Interviewer: The binder covers a patch of helices and connecting loops on a Nif11 domain-containing protein from Katanobacteria.

The target sequence is: MSDQNVQKLVTYITENSQYSLNQLESASLKAGYTAEEFNVAIEKIDKPSTESSALQNSDHETDTGLSKE

The starting antibody Fv, numbered sequentially along each chain, is: VH: QVQLVQSGAEVKKPGSSVKVSCKASGGTSSSGTISWVRQAPGQGLEWMGGIVAIVGITNYAQKFQGRVTITADESTSTAYMELSSLRSEDTAVYYCARRKYELVSRSGGNRKIKDIWGQGTTVTVSS VL: QSALTQPASVSASPGQSITISCTGTSSEVKNPKLLSWYQQHPGKAPKLLIFDASKRPSGVSHRFSGSKSGNTASLTISGLQAEDEADYYCASNVEVISMVFGTGTKVTVL

Co-folded model of the target and the binder:
């Protein structure tokens, strides 16, 4: 199981809340993600650590361009 | 100030392929969903397919399944759309569009959106 | 194909209000989080006016409002201005990443 894949799935799930979890999982499985990776991503969303980077799920554009390249 | 800049116009013969690029610039992440939408002369908007860039998850309109391939290169913030087996009816302006939602609160109940479009790429297919 | 159905054209005088309908299947229209409206001026890329059926992105005039009832979404343009003359499309994201566009409505300001 890839920690990188789980983190990508966390972003994907949180940014696409208009869809059901079944829809999101089905699309991820077709792309080669595993059900275990998806389930771990859901666990991270439901039980976030207060010490973790919550901002990875809220990647946003700024007019000043200071955040990321 | 994020911009999507598309590759230049193309003139193609029937049976060939075209690959259009769409680069995000302006100092932001390339995350979000990138869609490819075309518009034939005098016609409406037609969705072809898209990709969620960070995960590489794709979906295609059934009409284009088997002829269209959409990819993204995270390192260059560039998405690509390749359409094969071109026909005269594929003559159109091809747009890329990026939609990104931003959560306003941790609960995820209230969200903002960024939805931006490239300038369009004219593809002309003629024999 | 079962595209979202819009009237082909609507016209009104400056200052009036117009409403553009967008009718689809239950799966296309039932969930407001799937619904968007776009404005397109000739020769330009579309611009998002409404998302989540009724929400305006930053920078969009309060003259534009969206609503839905049953299997119909509606876009209302109040205080019609000359620059509102454009094509308007509704859209629905029925499946992950997918989009279905409406047939388009040409708005003419008299």
């Amino acid at each position: 199981m890839s920690d990188q894949n789980v983190q990508k799935l966390v972003t994907y799930i949180t940014e696409n809340s208009q869809y059901s979890l079944n829809q999101l999982e089905s699309a991820s499985l077709k792309a080669g993600y595993t059900a275990e990776e998806f389930n771990v991503a859901i666990e991270k969303i439901d039980k976030p650590s207060t010490e973790s980077s919550a901002l990875q799920n809220s990647d946003h554009e700024t007019d000043t361009g200071l955040s990321k390249e | 100030q994020v911009q999507l800049v598309q590759s230049g116009a193309e003139v193609k013969k029937p049976g060939s392929s075209v690959k259009v690029s769409c680069k995000a610039s302006g100092g932001t992440s390339s995350s979000g969903t990138i869609s490819w939408v075309r518009q034939a002369p005098g016609q409406g908007l037609e969705w072809m397919g898209g990709i969620v860039a960070i995960v590489g998850i794709t979906n295609y309109a059934q009409k284009f399944q088997g002829r269209v391939t959409i990819t993204a290169d995270e390192s260059t913030s560039t998405a690509y759309m390749e359409l094969s087996s071109l026909r005269s009816e594929d003559t159109a302006v091809y747009y890329c569009a990026r939609r990104k939602y931003e959560l306003v609160s941790r609960s995820g109940g209230n969200r903002k959106i960024k939805d931006i479009w490239g300038q369009g790429t004219t593809v002309t297919v003629s024999s | 194909q079962s595209a979202l159905t819009q009237p082909a054209s609507v016209s009104a005088s400056p200052g009036q209000s117009i409403t553009i309908s967008c009718t689809g299947t239950s799966s296309e229209v039932k969930n407001p989080k799937l619904l968007s409206w776009y404005q397109q001026h000739p020769g330009k890329a579309p611009k998002l006016l409404i998302f989540d059926a009724s929400k305006r992105p930053s920078g969009v005039s309060h003259r534009f409002s969206g609503s839905k009832s049953g299997n119909t979404a509606s876009l209302t343009i109040s205080g019609l201005q000359a620059e509102d003359e454009a094509d308007y499309y509704c859209a629905s994201n029925v499946e992950v990443i997918s989009m279905v566009f409406g047939t388009g409505t040409k708005v003419t300001v008299l």

How does it sit on that patch?

Designer: VH CDR-H2 lies against the helices around target Y12, while the VL loops cover target Q18, Y19 and Q23. Every structure and outcome here comes from computation, not from a laboratory measurement.

Interviewer: The opening round pairs VH S29I with VH E102R, at positions with no stable target contact. What happens to binding?

Designer: It is predicted to deteriorate. VH R102 forms a salt bridge with target D59, and the binder shifts, adding contacts at target E15 and Q18. Those gains don't explain the decline. The start remains the working design, our baseline for comparison.

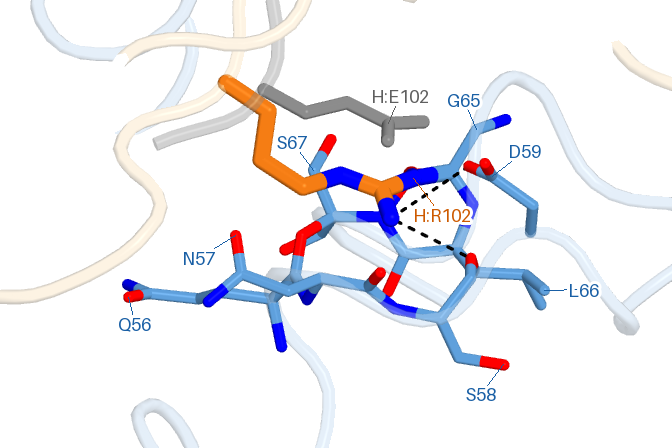
VH E102R near target D59, with the old side chain gray, the new one orange and target residues blue. Each close-up shows one of several predicted models, with close polar atoms joined by dashes; the discussion ignores those that don't recur across predictions.

Interviewer: VH S31 grazes target E15, and VL K33 rests on target Q18. Are VH S31Y and VL K33Y together stronger, weaker or unchanged?

Designer: Weaker, by prediction. VL Y33 still meets target Q18, but VH Y31 has no lasting contact and VL L34 loses Q18 as the binder moves. The bulky rings may disturb its seating.

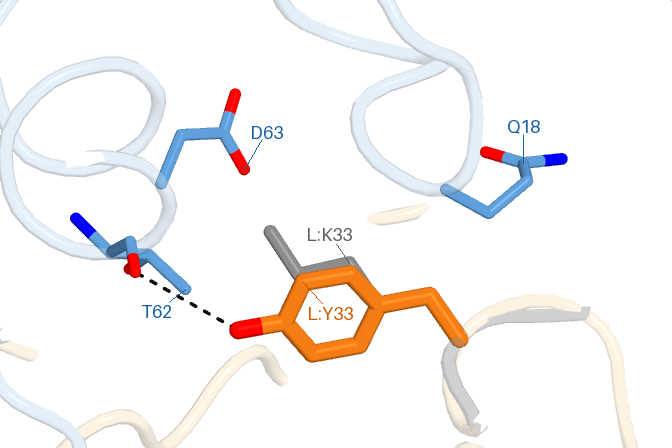
VL K33Y with target Q18, T62 and D63.

Interviewer: VH S29L comes with VL V96L, whose valine in CDR-L3 packs against target Y19, Q23, L24 and A27. Might this variant bind more poorly?

Designer: Yes, poorer binding is expected. The leucine keeps target Y19 and L24 but trades Q23 and A27 for Y12 and N16. VH V52 loses target Y12, and VH V55 loses L9. Perhaps the longer side chain displaces the binder.

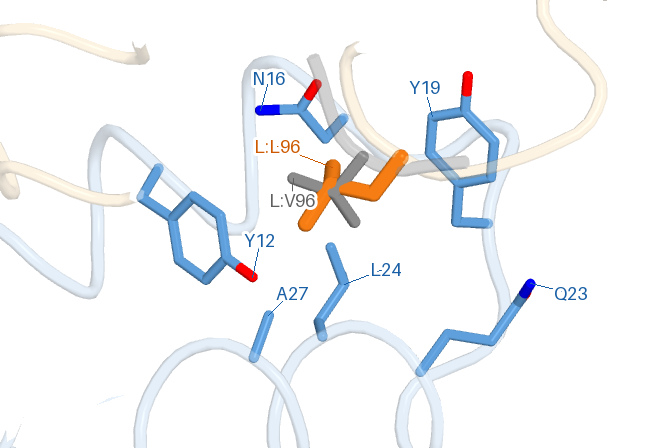
VL V96L among target Y12, N16, Y19, Q23, L24 and A27.

Interviewer: VH T28 is clear of the target, while VL V94 hydrogen-bonds through its backbone to target Q23. Do VH T28K and VL V94S compromise recognition?

Designer: No, modelled recognition is unaffected. The lysine finds no partner, and the serine only brushes target Y19 and Q23 in a shifted pose, so that bond seems dispensable. Level results leave the working design as it is.

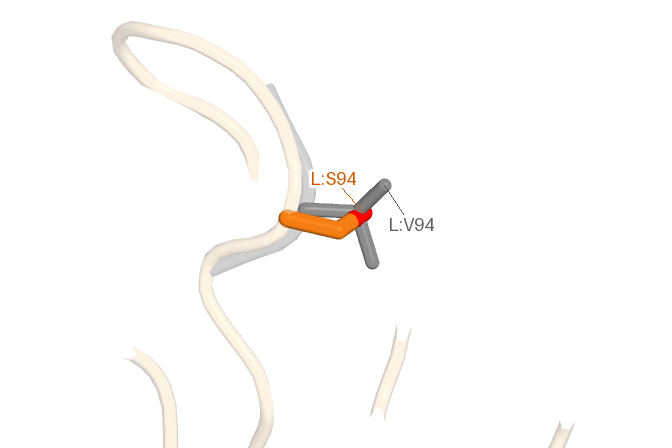
VL V94S, with no target residue near enough to draw.

Interviewer: VH V55 nestles among target K8, L9, Y12 and Y33, with a backbone hydrogen bond to Y33. VL L34 touches target Q18. What do VH V55I and VL L34M do to binding?

Designer: It probably deteriorates in the model. The isoleucine retains only packing with target Y12 and Y33, and the methionine loses contact. The binder moves, gaining hydrogen bonds to target E15 and N16, but VH I57 leaves Y12, A27 and S28. The valine's niche may lack room for another carbon.

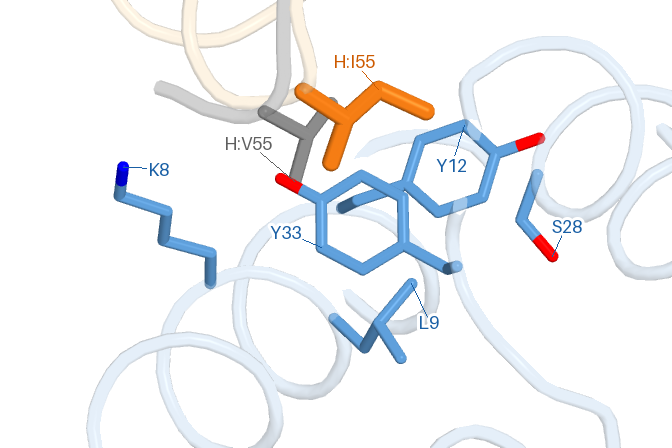
VH V55I with target K8, L9, Y12, S28 and Y33.

Interviewer: VH I54 packs against target K8 and T11, and VL N93 skims target Y19. Where do VH I54Q and VL N93Y fall: stronger, weaker or unchanged?

Designer: A weaker predicted binder. The glutamine merely grazes target K8 and Y33, the tyrosine still skims Y19, and VH V55 slips off L9. A polar amide plausibly suits the carbon portions of lysine and threonine less well than isoleucine does.

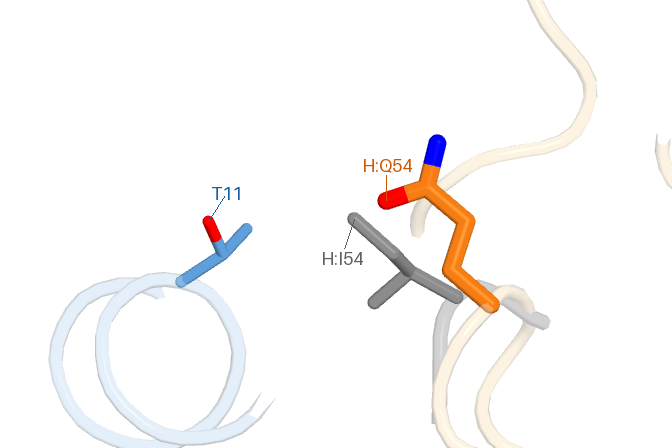
VH I54Q beside target T11.

Interviewer: Take VH S29H, off the interface, with VL V94P, at the backbone bond to target Q23. Should we expect poorer binding?

Designer: No, it should be similar. Proline keeps the bond, presumably through its carbonyl. VL V96 gains target Y12 as VH V52 loses it, and VH K100 gives up its salt bridge to target E15 at no evident net cost.

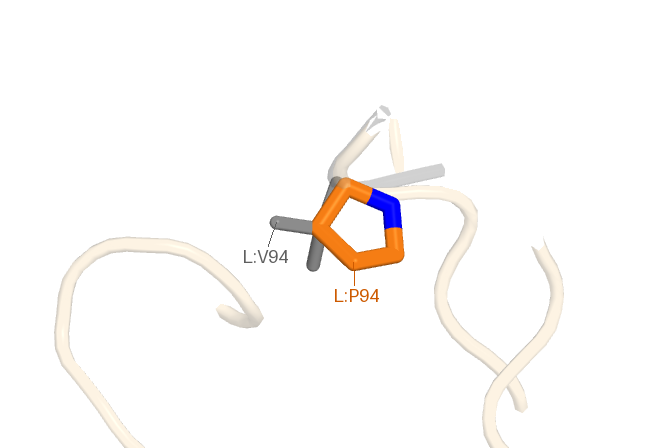
VL V94P, with no target residue within drawing range.

Interviewer: VL E95 bonds through its backbone to target Y19. Does VL E95F, with VH S29G at that non-contacting serine, compromise recognition?

Designer: No, predicted recognition holds steady. Phenylalanine preserves the bond, which needs no particular side chain. VH L103 picks up target T14, while VL V94 lets go of Q23.

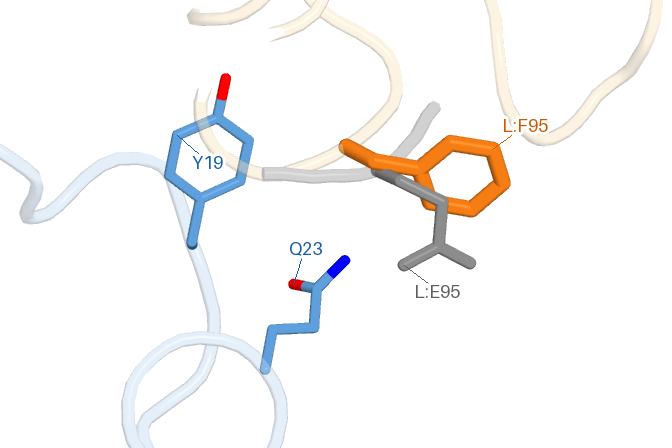
VL E95F with target Y19 and Q23.

Interviewer: VH R106 in CDR-H3 has no settled contact, and VL I97 lightly touches target Y19. How does binding respond to VH R106Y with VL I97A?

Designer: It is predicted to improve, and this becomes the working design. Neither new residue holds the target, but the pose changes, and VL V96 exchanges target Q23 and L24 for Y12. Trimming the isoleucine may let CDR-L3 settle differently, though neither substitution can be credited alone.

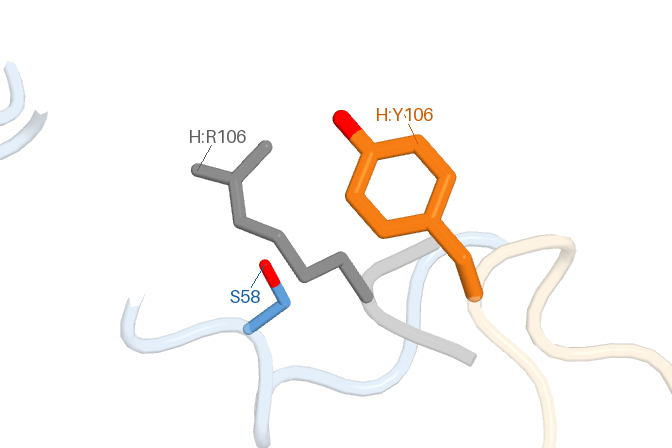
VH R106Y near target S58.

Interviewer: VH V55 still sits among target K8, L9, Y12 and Y33, and VL L34 now touches target Q18 and Y19. Is VH V55W with VL L34S stronger, weaker or unchanged?

Designer: Far weaker, the prediction says. The model cannot place the binder reliably, so new contacts are unknown. Tryptophan probably overfills the niche, and serine offers little packing surface; either could be responsible.

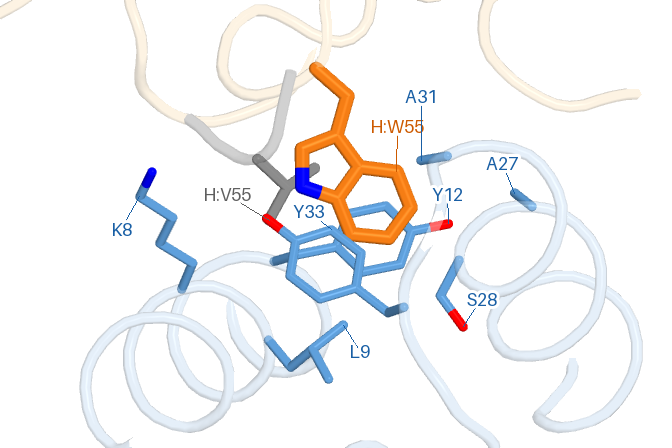
VH V55W with target K8, L9, Y12, A27, S28, A31 and Y33.

Interviewer: VH I57 spans target Y12, A27, S28 and A31, while VH G108 touches nothing consistently. Might VH I57L with VH G108R bind more poorly?

Designer: Yes, that is the prediction. The binder shifts, leucine keeps only target Y12 and A27, and arginine finds no partner. Leucine's different branching may cover the helix less well, or losing glycine may constrain CDR-H3.

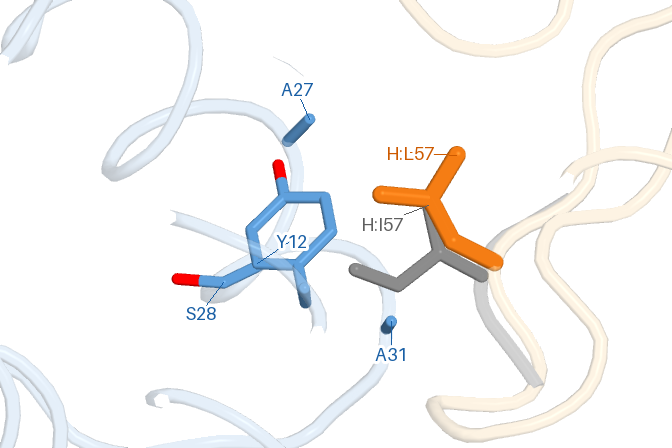
VH I57L against target Y12, A27, S28 and A31.

Interviewer: VH G109N alters another non-contacting glycine, and VL V94L revisits the backbone bond to target Q23. Is recognition compromised?

Designer: No, it is computed to be about the same. The asparagine stays free and the bond survives a shift in pose. With serine, proline and leucine all tolerated, the side chain at VL 94 seems to matter little.

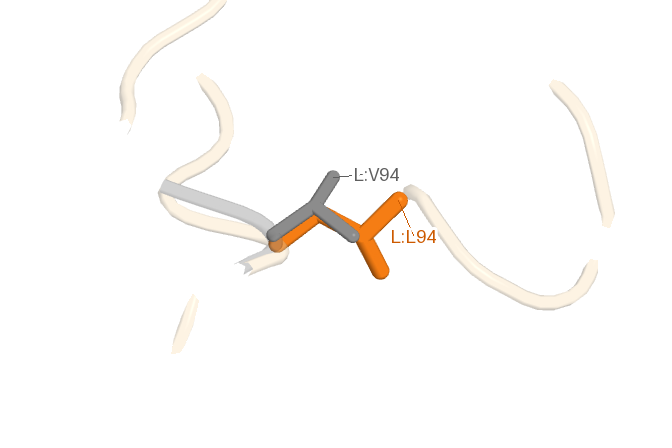
VL V94L, with no target residue close enough to show.

Interviewer: VH V104 and VH I113, both in CDR-H3, lack persistent target contacts. What becomes of binding with VH V104P and VH I113V?

Designer: It probably improves, by the model's estimate, and both substitutions join the working design. Neither new residue engages the target, so contacts offer no explanation. Proline restricts the backbone and might steady the loop, but that is conjecture.

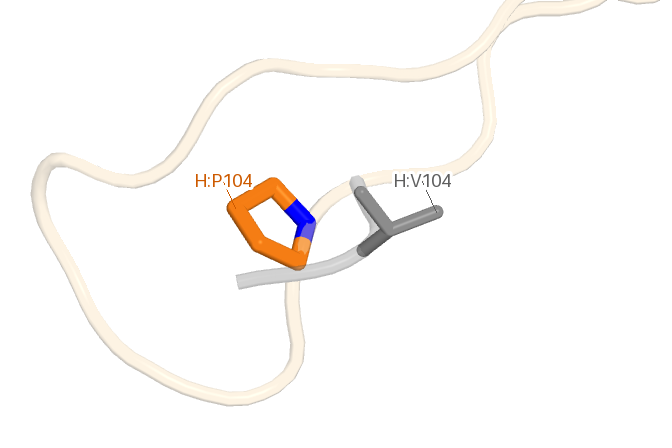
VH V104P, with no target residue near enough to appear.

Interviewer: VH V52 now grazes target Y12 and N16, and VL P57 is off the interface. Which bin takes VH V52I with VL P57A: stronger, weaker or unchanged?

Designer: No predicted change. The isoleucine packs against target Y12, the alanine stays clear, and VL V96 regains target Q23. VH I57 loses target A31, so gains and losses may cancel.

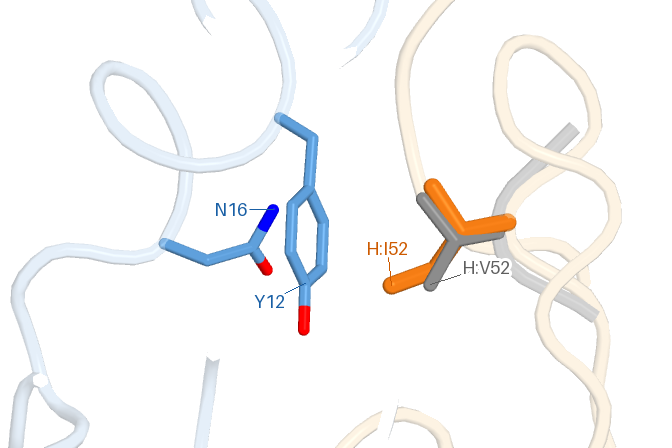
VH V52I beside target Y12 and N16.

Interviewer: VH K114 has no regular partner, and VL K33 lies against target Q18. Would VH K114Q with VL K33Q bind more poorly?

Designer: No, similar binding is expected. VH Q114 stays free and VL Q33 still packs on target Q18, suggesting that this contact doesn't need a positive charge.

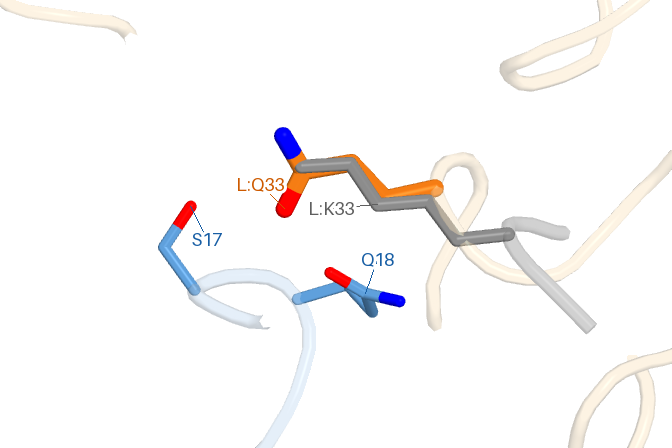
VL K33Q with target S17 and Q18.

Interviewer: VH K114Q appears again with VH K112E, changing lysines that make no lasting contact. Does recognition suffer?

Designer: No, it is unaffected in the prediction. Neither replacement engages the target, which probably explains why even a charge reversal is tolerated.

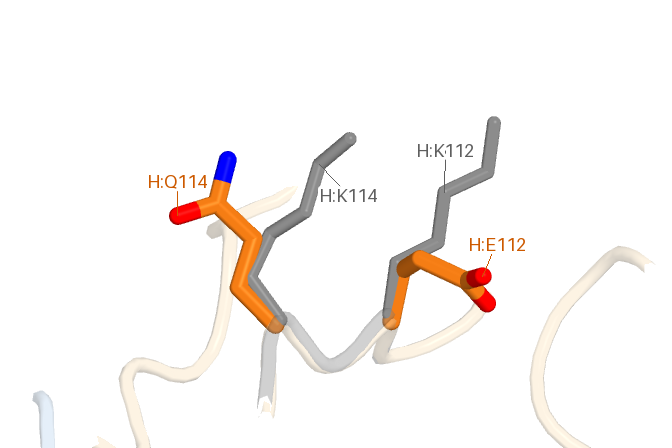
VH K112E and VH K114Q, with no target residue in drawing range.

Interviewer: VH L103 rests on target T14. VL E95 now hydrogen-bonds to target Q23, besides its backbone bond to Y19. What happens with VH L103P and VL E95N?

Designer: Modelled binding stays about level. Proline loses target T14, and both VL N95 and VL V94 go without their Q23 bonds. The backbone bond to target Y19 persists, so the lost contacts look secondary.

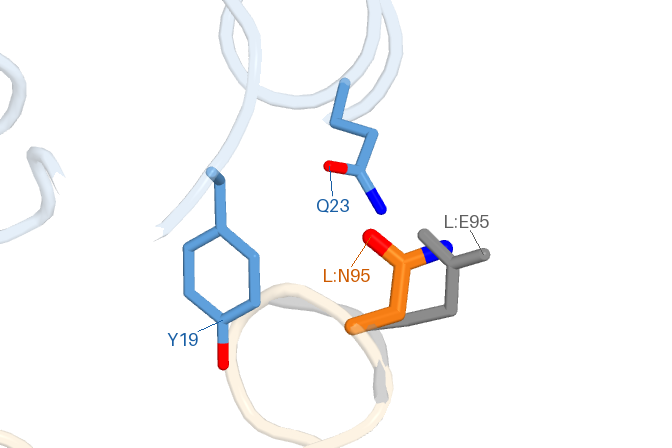
VL E95N with target Y19 and Q23.

Interviewer: VH I57 covers target Y12, A27, S28 and A31, and VL N93 now has a backbone bond to target Y19. Sort VH I57Y with VL N93F: stronger, weaker or unchanged?

Designer: Unchanged, as computed. Phenylalanine keeps the bond, and tyrosine lies on target A27, K30 and A31. VH V55 loses target L9 and its Y33 bond, and VL V96 loses Y12. However, VH V52 and I54 take up target Y12 and VH K100 bridges to E15, which may compensate.

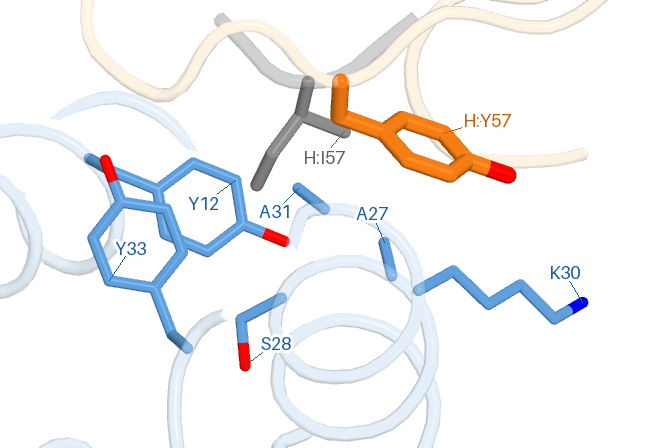
VH I57Y among target Y12, A27, S28, K30, A31 and Y33.

Interviewer: Which design comes out best overall?

Designer: The one carrying VH V104P, R106Y and I113V with VL I97A. It is predicted to bind far better than the start, with a confidently modelled interface, although none of those new residues steadily touches the target.

Its sequence is: VH: QVQLVQSGAEVKKPGSSVKVSCKASGGTSSSGTISWVRQAPGQGLEWMGGIVAIVGITNYAQKFQGRVTITADESTSTAYMELSSLRSEDTAVYYCARRKYELPSYSGGNRKVKDIWGQGTTVTVSS VL: QSALTQPASVSASPGQSITISCTGTSSEVKNPKLLSWYQQHPGKAPKLLIFDASKRPSGVSHRFSGSKSGNTASLTISGLQAEDEADYYCASNVEVASMVFGTGTKVTVL

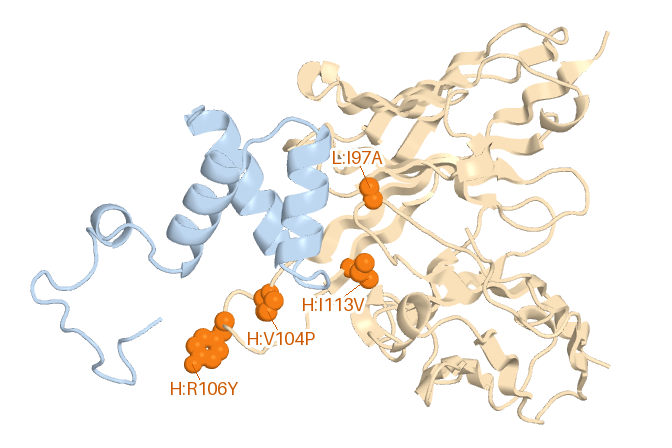
The whole final complex, with the target pale blue, the binder pale orange and side chains that differ from the start as orange spheres.

Interviewer: So what does this target want from a binder?

Designer: The predictions favor compact, branched hydrophobic side chains on its helices: VH I54 against target K8 and T11, VH V55 and I57 around target Y12, and VL V96 among target Y12, Y19, L24 and A27. Tyrosine is also tolerated at VH 57. On the target's loop, they favor VL L34 against Q18 and Y19, and lysine or glutamine at VL 33. VL 93 to 95 bond to target Y19 and Q23 mainly through backbone and accept varied side chains.

They argue against enlarging VH V55, VL V96 or VL K33, making VH I54 polar, putting leucine at VH 57 or replacing VL L34, though each warning rests on paired substitutions. The predicted gains come from keeping the hydrophobic core contacts and adjusting CDR-H3 and CDR-L3 around them.